# Changing a minibinder for a DUF4426 domain-containing protein

The target is a DUF4426 domain-containing protein from Verrucomicrobiota.

Target sequence: MMRRICLLLSLLFAVQFAAAADEANSAHLKGIFSLYMTVDTSMASDIQSSERLDLNDIMELQLRRGKVALNTYVLNQPEVNIPLIRLSIDTSSRIASGEFELIVQVRDFVTIDRNGEKTVATVFEMRRRGSSSSGSKQVEVIKAELRDMMGDFVTTFCEVNPKK

Starting binder sequence: SEELREALKSNPKLRQEEAEKAFESKDIPEMKEIAKVIVELDEDGSGKIDSDDFEILFEMSAFLPGEDFEEFLKAQ

This is the structural model for those sequences.
Amino acid sequence: MMRRICLLLSLLFAVQFAAAADEANSAHLKGIFSLYMTVDTSMASDIQSSERLDLNDIMELQLRRGKVALNTYVLNQPEVNIPLIRLSIDTSSRIASGEFELIVQVRDFVTIDRNGEKTVATVFEMRRRGSSSSGSKQVEVIKAELRDMMGDFVTTFCEVNPKK
Amino acid sequence: SEELREALKSNPKLRQEEAEKAFESKDIPEMKEIAKVIVELDEDGSGKIDSDDFEILFEMSAFLPGEDFEEFLKAQ
């Protein structure tokens, strides 16, 4: 009797602990009602302004198709701390020639426990690396990877924010 | 000052540097001045501004009361 109860409690504790650890990063997306969105190409000098706009449109389209609510104006809802989803594209020389990295971050408002100070921190992050093998234009490869990456984000977001 | 204001309008790097200083010192008046410059650069009100400028406005919302910040921007 007592051994069975102890084993059962240990198994339940282990399962719950593993589930909490697996959800630690994605759990930070829970309760997000809406997101601001921005695209940062400061580390991708070979991406033209029109191409940056294309990447912005792809990211926005994936989020909207996934029913992830977007707010394009941080100034429209100053009383609600709406988190920011940020795409960063890195094609710099620190990455091997022809390689790039896509970084999707959700940035949210946090309070530092030690001193009560409010700040902005990255609470969720995804990274994807890719390459263009022929010296062909990287942007089309980047666009394809971005579509995949945003599909994965939408899946994760919807899993922790199920419909009611 | 008008000289600083004009420099802020033409220099994205300066906006980032001054915003970082204002955040570190919790200089609310300076934050508002920088935000005013960024809002003025968004002439059509579309919100399609440089990502670094958007991040400045985003971070300022953590330090400014929502009603006060919204009222400030509407007055522009």
């Amino acid at each position: 009797m007592m051994r069975r109860i102890c084993l059962l409690l240990s198994l339940l504790f282990a399962v719950q602990f593993a589930a909490a650890a697996d959800e630690a990063n994605s759990a930070h997306l829970k309760g997000i009602f809406s997101l601001y969105m921005t695209v940062d190409t400061s580390m991708a000098s070979d991406i033209q302004s029109s191409e940056r706009l294309d990447l912005n449109d792809i990211m926005e389209l994936q989020l909207r198709r996934g029913k992830v609510a977007l707010n394009t104006y941080v100034l429209n809802q100053p009383e609600v701390n709406i988190p920011l989803i940020r795409l960063s594209i890195d094609t710099s020389s620190r990455i091997a020639s022809g390689e790039f990295e896509l970084i999707v971050q959700v940035r949210d408002f946090v309070t530092i426990d030690r001193n009560g100070e409010k700040t902005v921190a990255t609470v969720f992050e995804m990274r994807r690396r890719g390459s263009s093998s022929s010296g062909s234009k990287q942007v089309e490869v980047i666009k394809a990877e971005l579509r995949d990456m945003m599909g994965d984000f939408v899946t994760t977001f919807c899993e922790v924010n199920p419909k009611k | 000052s008008e000289e600083l204001r004009e420099a802020l309008k033409s220099n994205p790097k300066l906006r980032q540097e001054e915003a970082e200083k204002a955040f570190e010192s919790k200089d609310i008046p300076e934050m508002k001045e920088i935000a005013k410059v960024i809002v003025e650069l968004d002439e059509d009100g579309s919100g399609k501004i440089d990502s670094d400028d958007f991040e400045i406005l985003f971070e300022m919302s953590a330090f400014l009361p929502g009603e006060d910040f919204e009222e400030f921007l509407k007055a522009q």

All structures and outcomes here are computed predictions, and none has been measured in a lab.

## E to R at positions 55 and 70

What does reversing two charges do to the starting binder, our first parent? The variant is far inferior by the score and has no reliable placement on the target. In the parent, E55 forms salt bridges with the target's R86 and R107, and E70 rests against target P78. Arginine at 55 would probably repel those arginines, though either change could contribute.

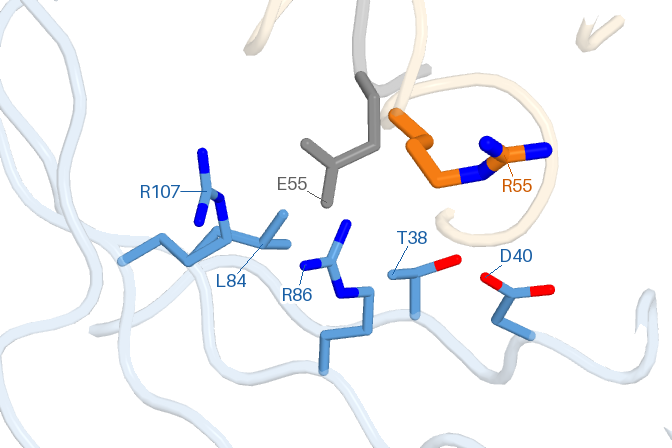
E to R at position 55 near target D40, R86 and R107, with the old side chain gray, the new one orange and target residues blue. The close-ups each come from a single predicted structure, whose polar contacts are dashed; some don't hold up in repeat predictions, and the text doesn't count them.

## S to A at position 61, F to L at 63, E to S at 70

How do three smaller side chains fare? Together they are predicted to be harmful. The parent's S61 grazes target V74 and F109, its F63 grazes target K118, and its E70 lies against target P78. The variant's binding position is uncertain, which these modest contacts do not readily explain.

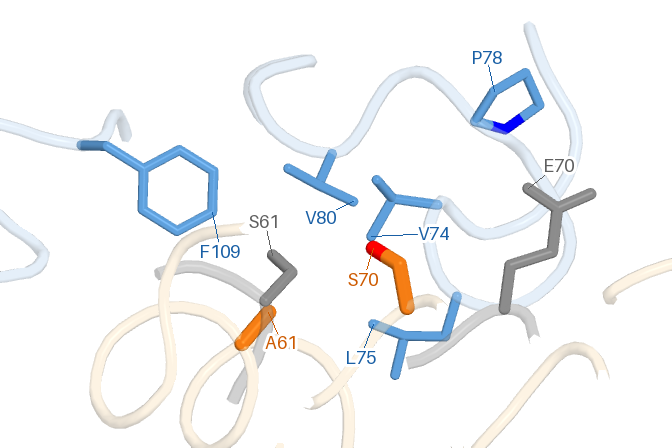
E to S at position 70 and S to A at 61, with target V74, P78 and F109.

## D to P at position 52, F to W at 58

What about a proline and a larger aromatic ring? This variant is superior by the score and becomes the parent. Binder W58 keeps phenylalanine's contacts with target Y36, P83, L84, F109 and V120, and also reaches R107 and D108. It hydrogen bonds to the backbone of target I82, something its ring NH allows and a phenyl ring cannot do.

Binder P52 makes no lasting contact, but the change removes a negative charge beside target D40. Fuller packing and reduced repulsion may both contribute.

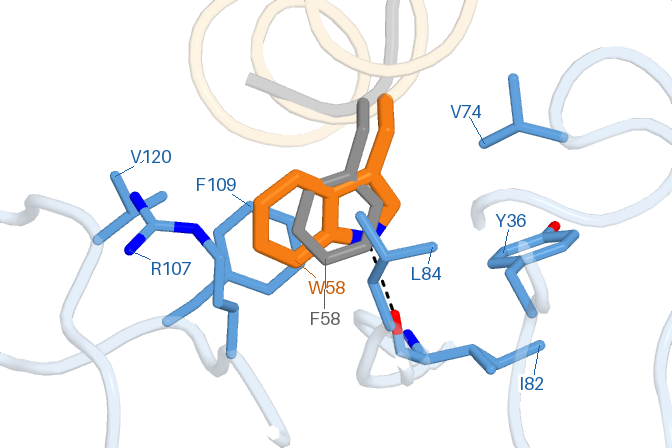
F to W at position 58 among target Y36, I82, L84, F109 and V120.

## W to H at position 58, A to G at 62

Can histidine and glycine serve in this helix? The pair is predicted to be very harmful, leaving no dependable model of the complex. Histidine likely fills less of the space occupied by binder W58. Glycine removes the methyl group that binder A62 sets against target F109, and it also tends to destabilize helices.

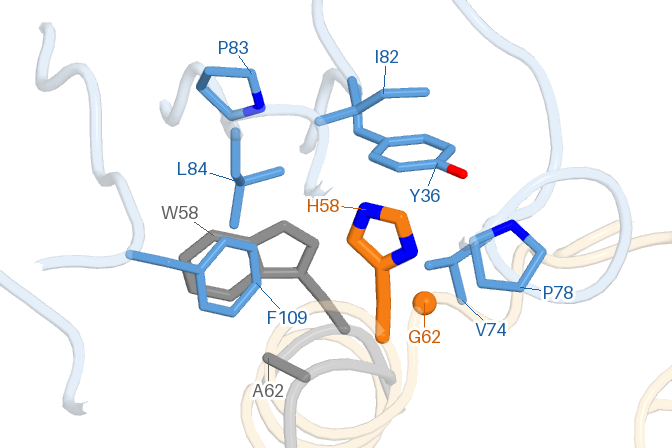
W to H at position 58 and A to G at 62, overlaid on the parent's pose near target Y36, I82 and F109.

## W to F at position 58, A to G at 62, F to L at 69

What if that glycine comes with phenylalanine and leucine? By the score, the result is far inferior, and its placement is again unclear. The changes remove the donor for the hydrogen bond to target I82, the methyl against target F109 and the ring against target P78. Their separate costs are unknown.

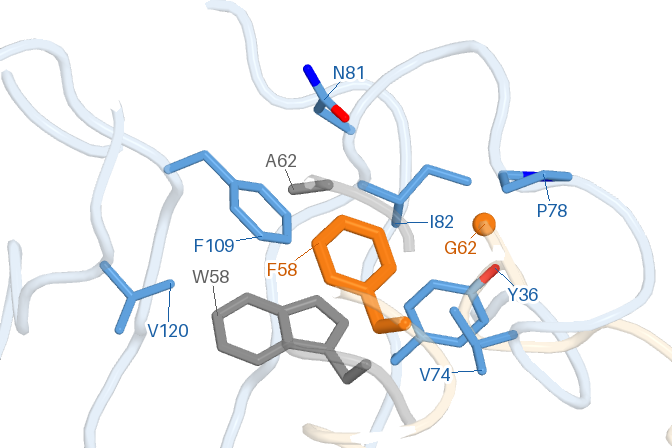
W to F at position 58 and A to G at 62, overlaid on the parent's pose near target I82, F109 and V120.

## F to M at position 54, F to H at 63, G to D at 66

How does the binder respond to replacing two phenylalanines and a glycine? The combination is predicted to be helpful, and all three changes carry forward. Binder M54 touches the same target residues as F54 did: Y36, Y73 and L84. Binder H63 gives up faint contacts with target K118 and T119, while binder D66 begins to brush target V80 and K118. Flexible methionine may fit more comfortably, but the contacts offer no clear explanation.

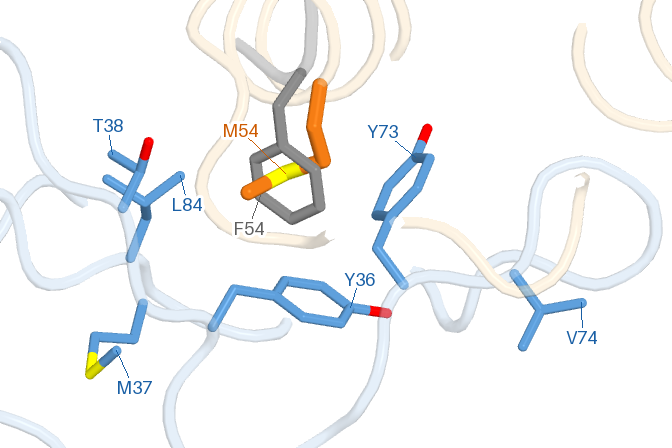
F to M at position 54 beside target Y36, Y73 and L84.

## K to Y at position 26, E to V at 59

Can uncharged residues replace these two charges? The variant is far inferior by the score, with no trustworthy bound arrangement. Binder K26 normally pairs with target E117, while binder E59 pairs with target R107 and leans on target V120. Neither replacement can form a salt bridge, a likely reason for the decline.

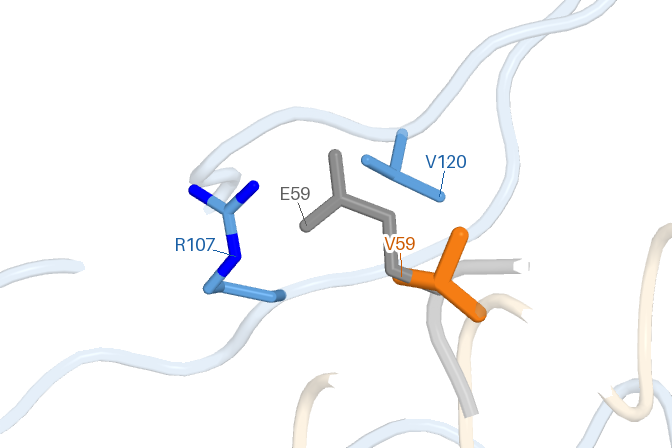
E to V at position 59 with target R107 and V120.

## M to F at position 54, E to N at 59

What follows from restoring phenylalanine and swapping an acid for an amide? The changes are predicted to be harmful. Binder position 54 keeps its neighbors, but N59 loses the salt bridge to target R107 and only skims target V120. Binder E55 loses its bridge to that arginine too, which suggests that weaker charge pairing is part of the cost.

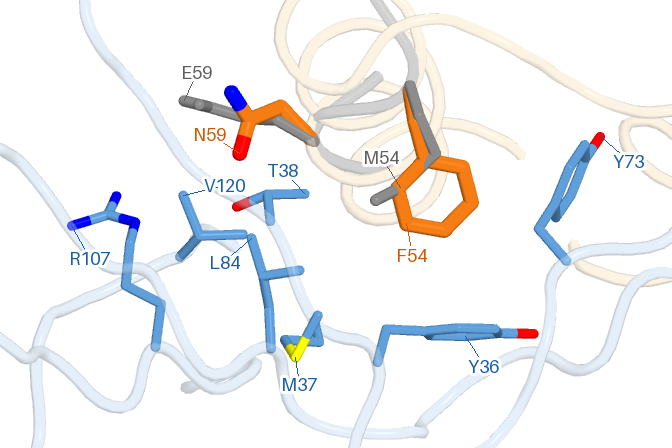
M to F at position 54 and E to N at 59, with target Y36, Y73, R107 and V120.

## Q to K at position 16, S to T at 25

Do changes in the binder's second helix matter? These make it superior by the score, giving a new parent. Where binder Q16 only brushed target D40 and S42, K16 forms a salt bridge with the first and a hydrogen bond with the second, apparently outweighing its closeness to the target's positive R86. Binder T25, like the serine before it, has no persistent contact. Elsewhere, binder I49 gains a backbone hydrogen bond with target Y73.

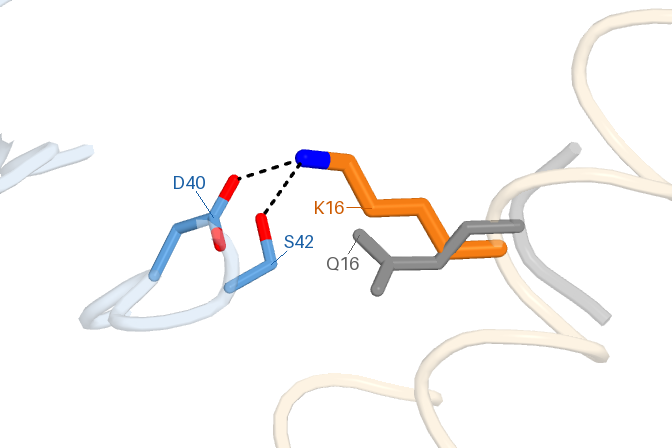
Q to K at position 16 beside target D40 and S42.

## M to F at position 54, W to F at 58

What happens when both original phenylalanines return? The reversal is predicted to be very harmful. Most local packing survives, but binder F58 lacks the hydrogen bond to target I82 and the contact with target D108. Farther away, binder K16 loses its salt bridge, and binder G47 and I49 lose backbone bonds to target L75 and Y73. The central side chains may therefore help seat the whole binder.

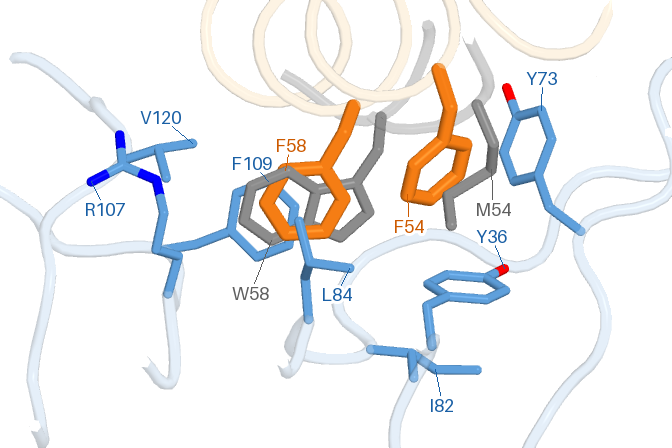
W to F at position 58 and M to F at 54, with target Y36, Y73, I82 and F109.

## K to E at position 16, E to D at 59

How do a reversed charge and a shorter acid compare with the parent? They are far inferior by the score. Binder E16 loses touch with target D40 and S42, plausibly because the two acids repel. Binder D59 still pairs with target R107 but no longer reaches V120. The backbone bond from binder I49 to target Y73 also disappears.

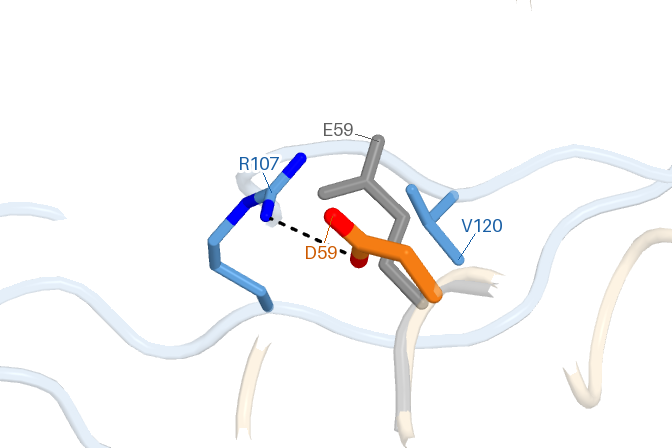
E to D at position 59 near target R107 and V120.

## F to I at position 23, D to E at 68, E to I at 70

What comes of changing three residues that make no lasting target contact? The set is predicted to be harmful. Binder I70 now meets target P78, while binder I23 and E68 remain uninvolved. However, binder M54 loses its packing against target Y36 and L84, and binder I49 loses target L75, suggesting an indirect shift in fit.

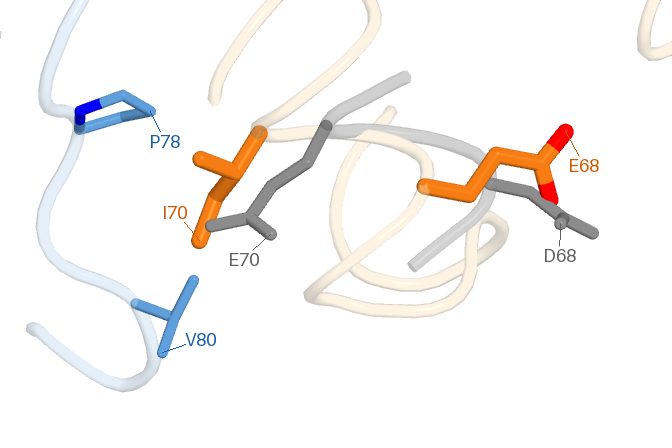
E to I at position 70 and D to E at 68, with target P78 and V80.

## D to E at position 68, E to I at 70

And if binder F23 stays in place? Now the variant is superior by the score and takes over as parent. Binder I70 settles against target V80, a natural hydrophobic match, although binder E68 still has no steady partner. Binder D66 gains packing with target V80 and a hydrogen bond to N81, and binder D42 meets target L75.

The comparison isolates F to I at position 23 as the previous variant's liability. That ring may support the binder's own fold.

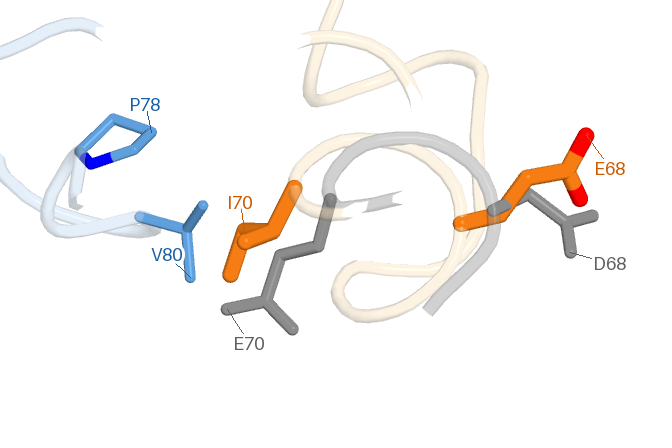
E to I at position 70 and D to E at 68, shown alongside target P78 and V80.

## E to L at position 55, K to R at 74

Will a leucine and a conservative swap of positive residues suit the target? They are predicted to be very harmful. Binder L55 retains contact with target L84 but gives up T38 and the salt bridges to R86 and R107. Binder R74 is peripheral, much as the lysine was, and binder D66 loses its bonds to target N81 and K118. Removing the acid beside two arginines seems the likelier cause.

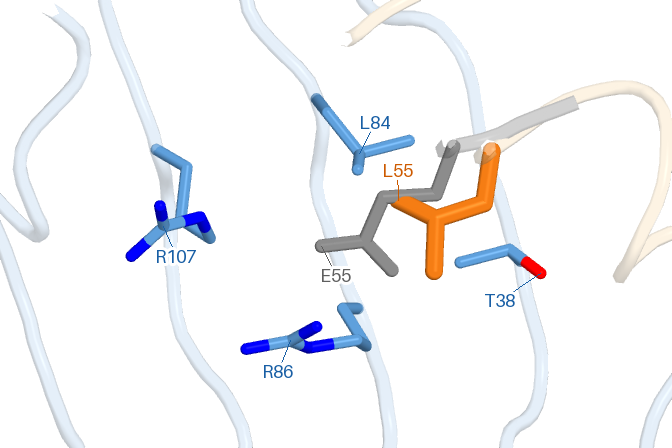
E to L at position 55 among target T38, L84, R86 and R107.

## K to S at position 16, V to L at 39

What about a short polar residue and a larger hydrophobic one? This variant is far inferior by the score and cannot be placed with confidence. Serine cannot reproduce the salt bridge from binder K16 to target D40. Binder V39 has no regular target contact, so any effect of leucine there may act through the fold.

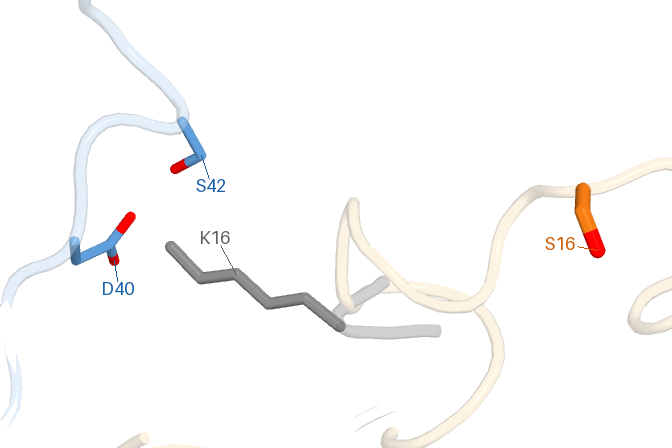
K to S at position 16, overlaid on the parent's pose beside target D40 and S42.

## G to Y at position 47, I to F at 70, L to V at 73

Is there room for two more rings alongside a smaller valine? The trio is predicted to be very harmful. Binder Y47 lies against target L75 but lacks glycine's backbone bond to it, and binder I49 loses its bond to target Y73. Binder F70 touches target P78 and V80, while binder position 73 trades target P78 for L75. Glycine may permit a loop shape that tyrosine disfavors.

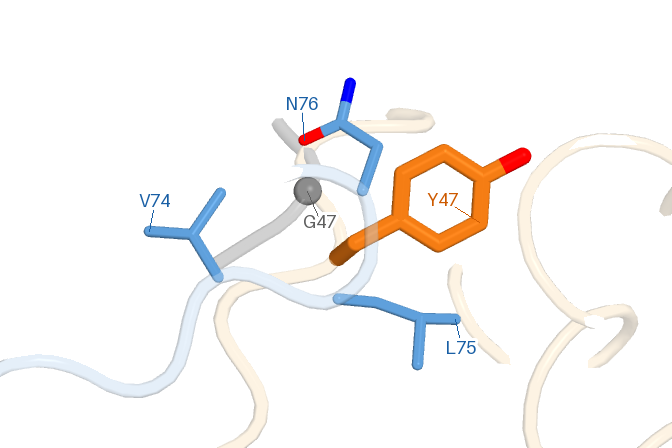
G to Y at position 47 near target V74, L75 and N76.

## K to R at position 16, A to G at 62, I to K at 70

How do arginine, glycine and lysine fare together? The variant is inferior by the score. Binder R16 keeps the salt bridge to target D40, but loses the bond to S42 and sits near the target's positive R86. Binder G62 only grazes target F109 and K118, where alanine packed against F109 and T119. Binder K70 still meets target V80, but the backbone bond to target Y73 is gone. Several losses may add up.

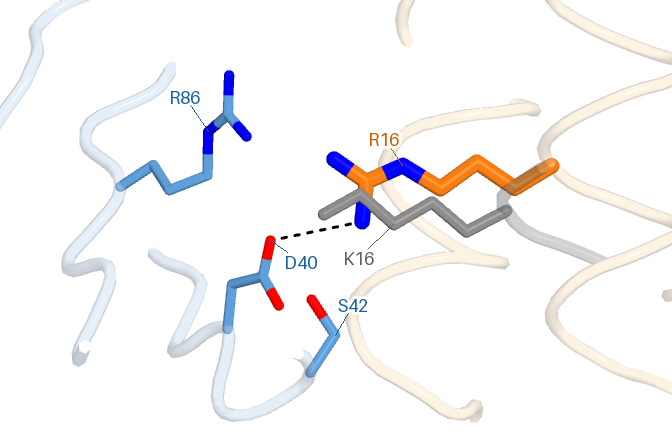
K to R at position 16 with target D40, S42 and R86.

## K to F at position 26, E to R at 59, L to F at 73

What do two phenylalanines and a charge reversal bring? They are predicted to be very harmful. Binder positions 26 and 59 lose their salt bridges to target E117 and R107, as does binder D66 with target K118. Binder F73 only skims target L75 and P78, whereas leucine rested against that proline. Lost charge pairing is a plausible explanation.

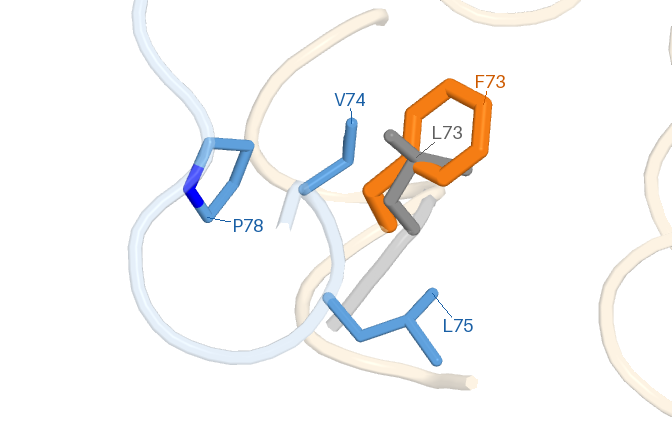
L to F at position 73 near target V74, L75 and P78, with the parent overlaid on the variant's pose.

## What the predictions favor

The best design is the parent established by D to E at position 68 and E to I at 70. It also carries K16, T25, P52, M54, W58, H63 and D66. It is far superior to the start by the score, with a confidently predicted interface.

Final sequence: SEELREALKSNPKLRKEEAEKAFETKDIPEMKEIAKVIVELDEDGSGKIDSPDMEILWEMSAHLPDEEFIEFLKAQ

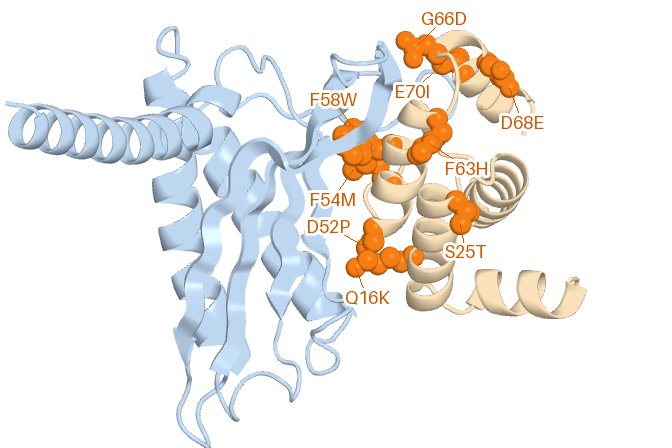
The whole final complex, with the target pale blue, the binder pale orange and side chains that differ from the start as orange spheres.

The predictions favor a binder helix centered on tryptophan at 58, packed among target Y36, P83, L84, F109 and V120 and hydrogen bonded to the I82 backbone. Methionine at binder position 54 and alanine at 62 flank it. In the next helix, hydrophobic F69, I70 and L73 cover the target's P78 and V80.

Around this core, they favor complementary charges: lysines at binder positions 16 and 26 for target D40 and E117, glutamates at 55 and 59 for the target's R86 and R107 patch, and aspartate at 66 for target K118. The binder loop holding G47 and I49 adds backbone hydrogen bonds to target L75 and Y73.

Most changes come in groups, so individual preferences remain inferences. On that basis, the predictions argue against neutralizing or reversing the paired charges, shrinking binder residues 58 or 62, adding bulk at 47, or replacing F23 with isoleucine, even though it makes no lasting contact with the target.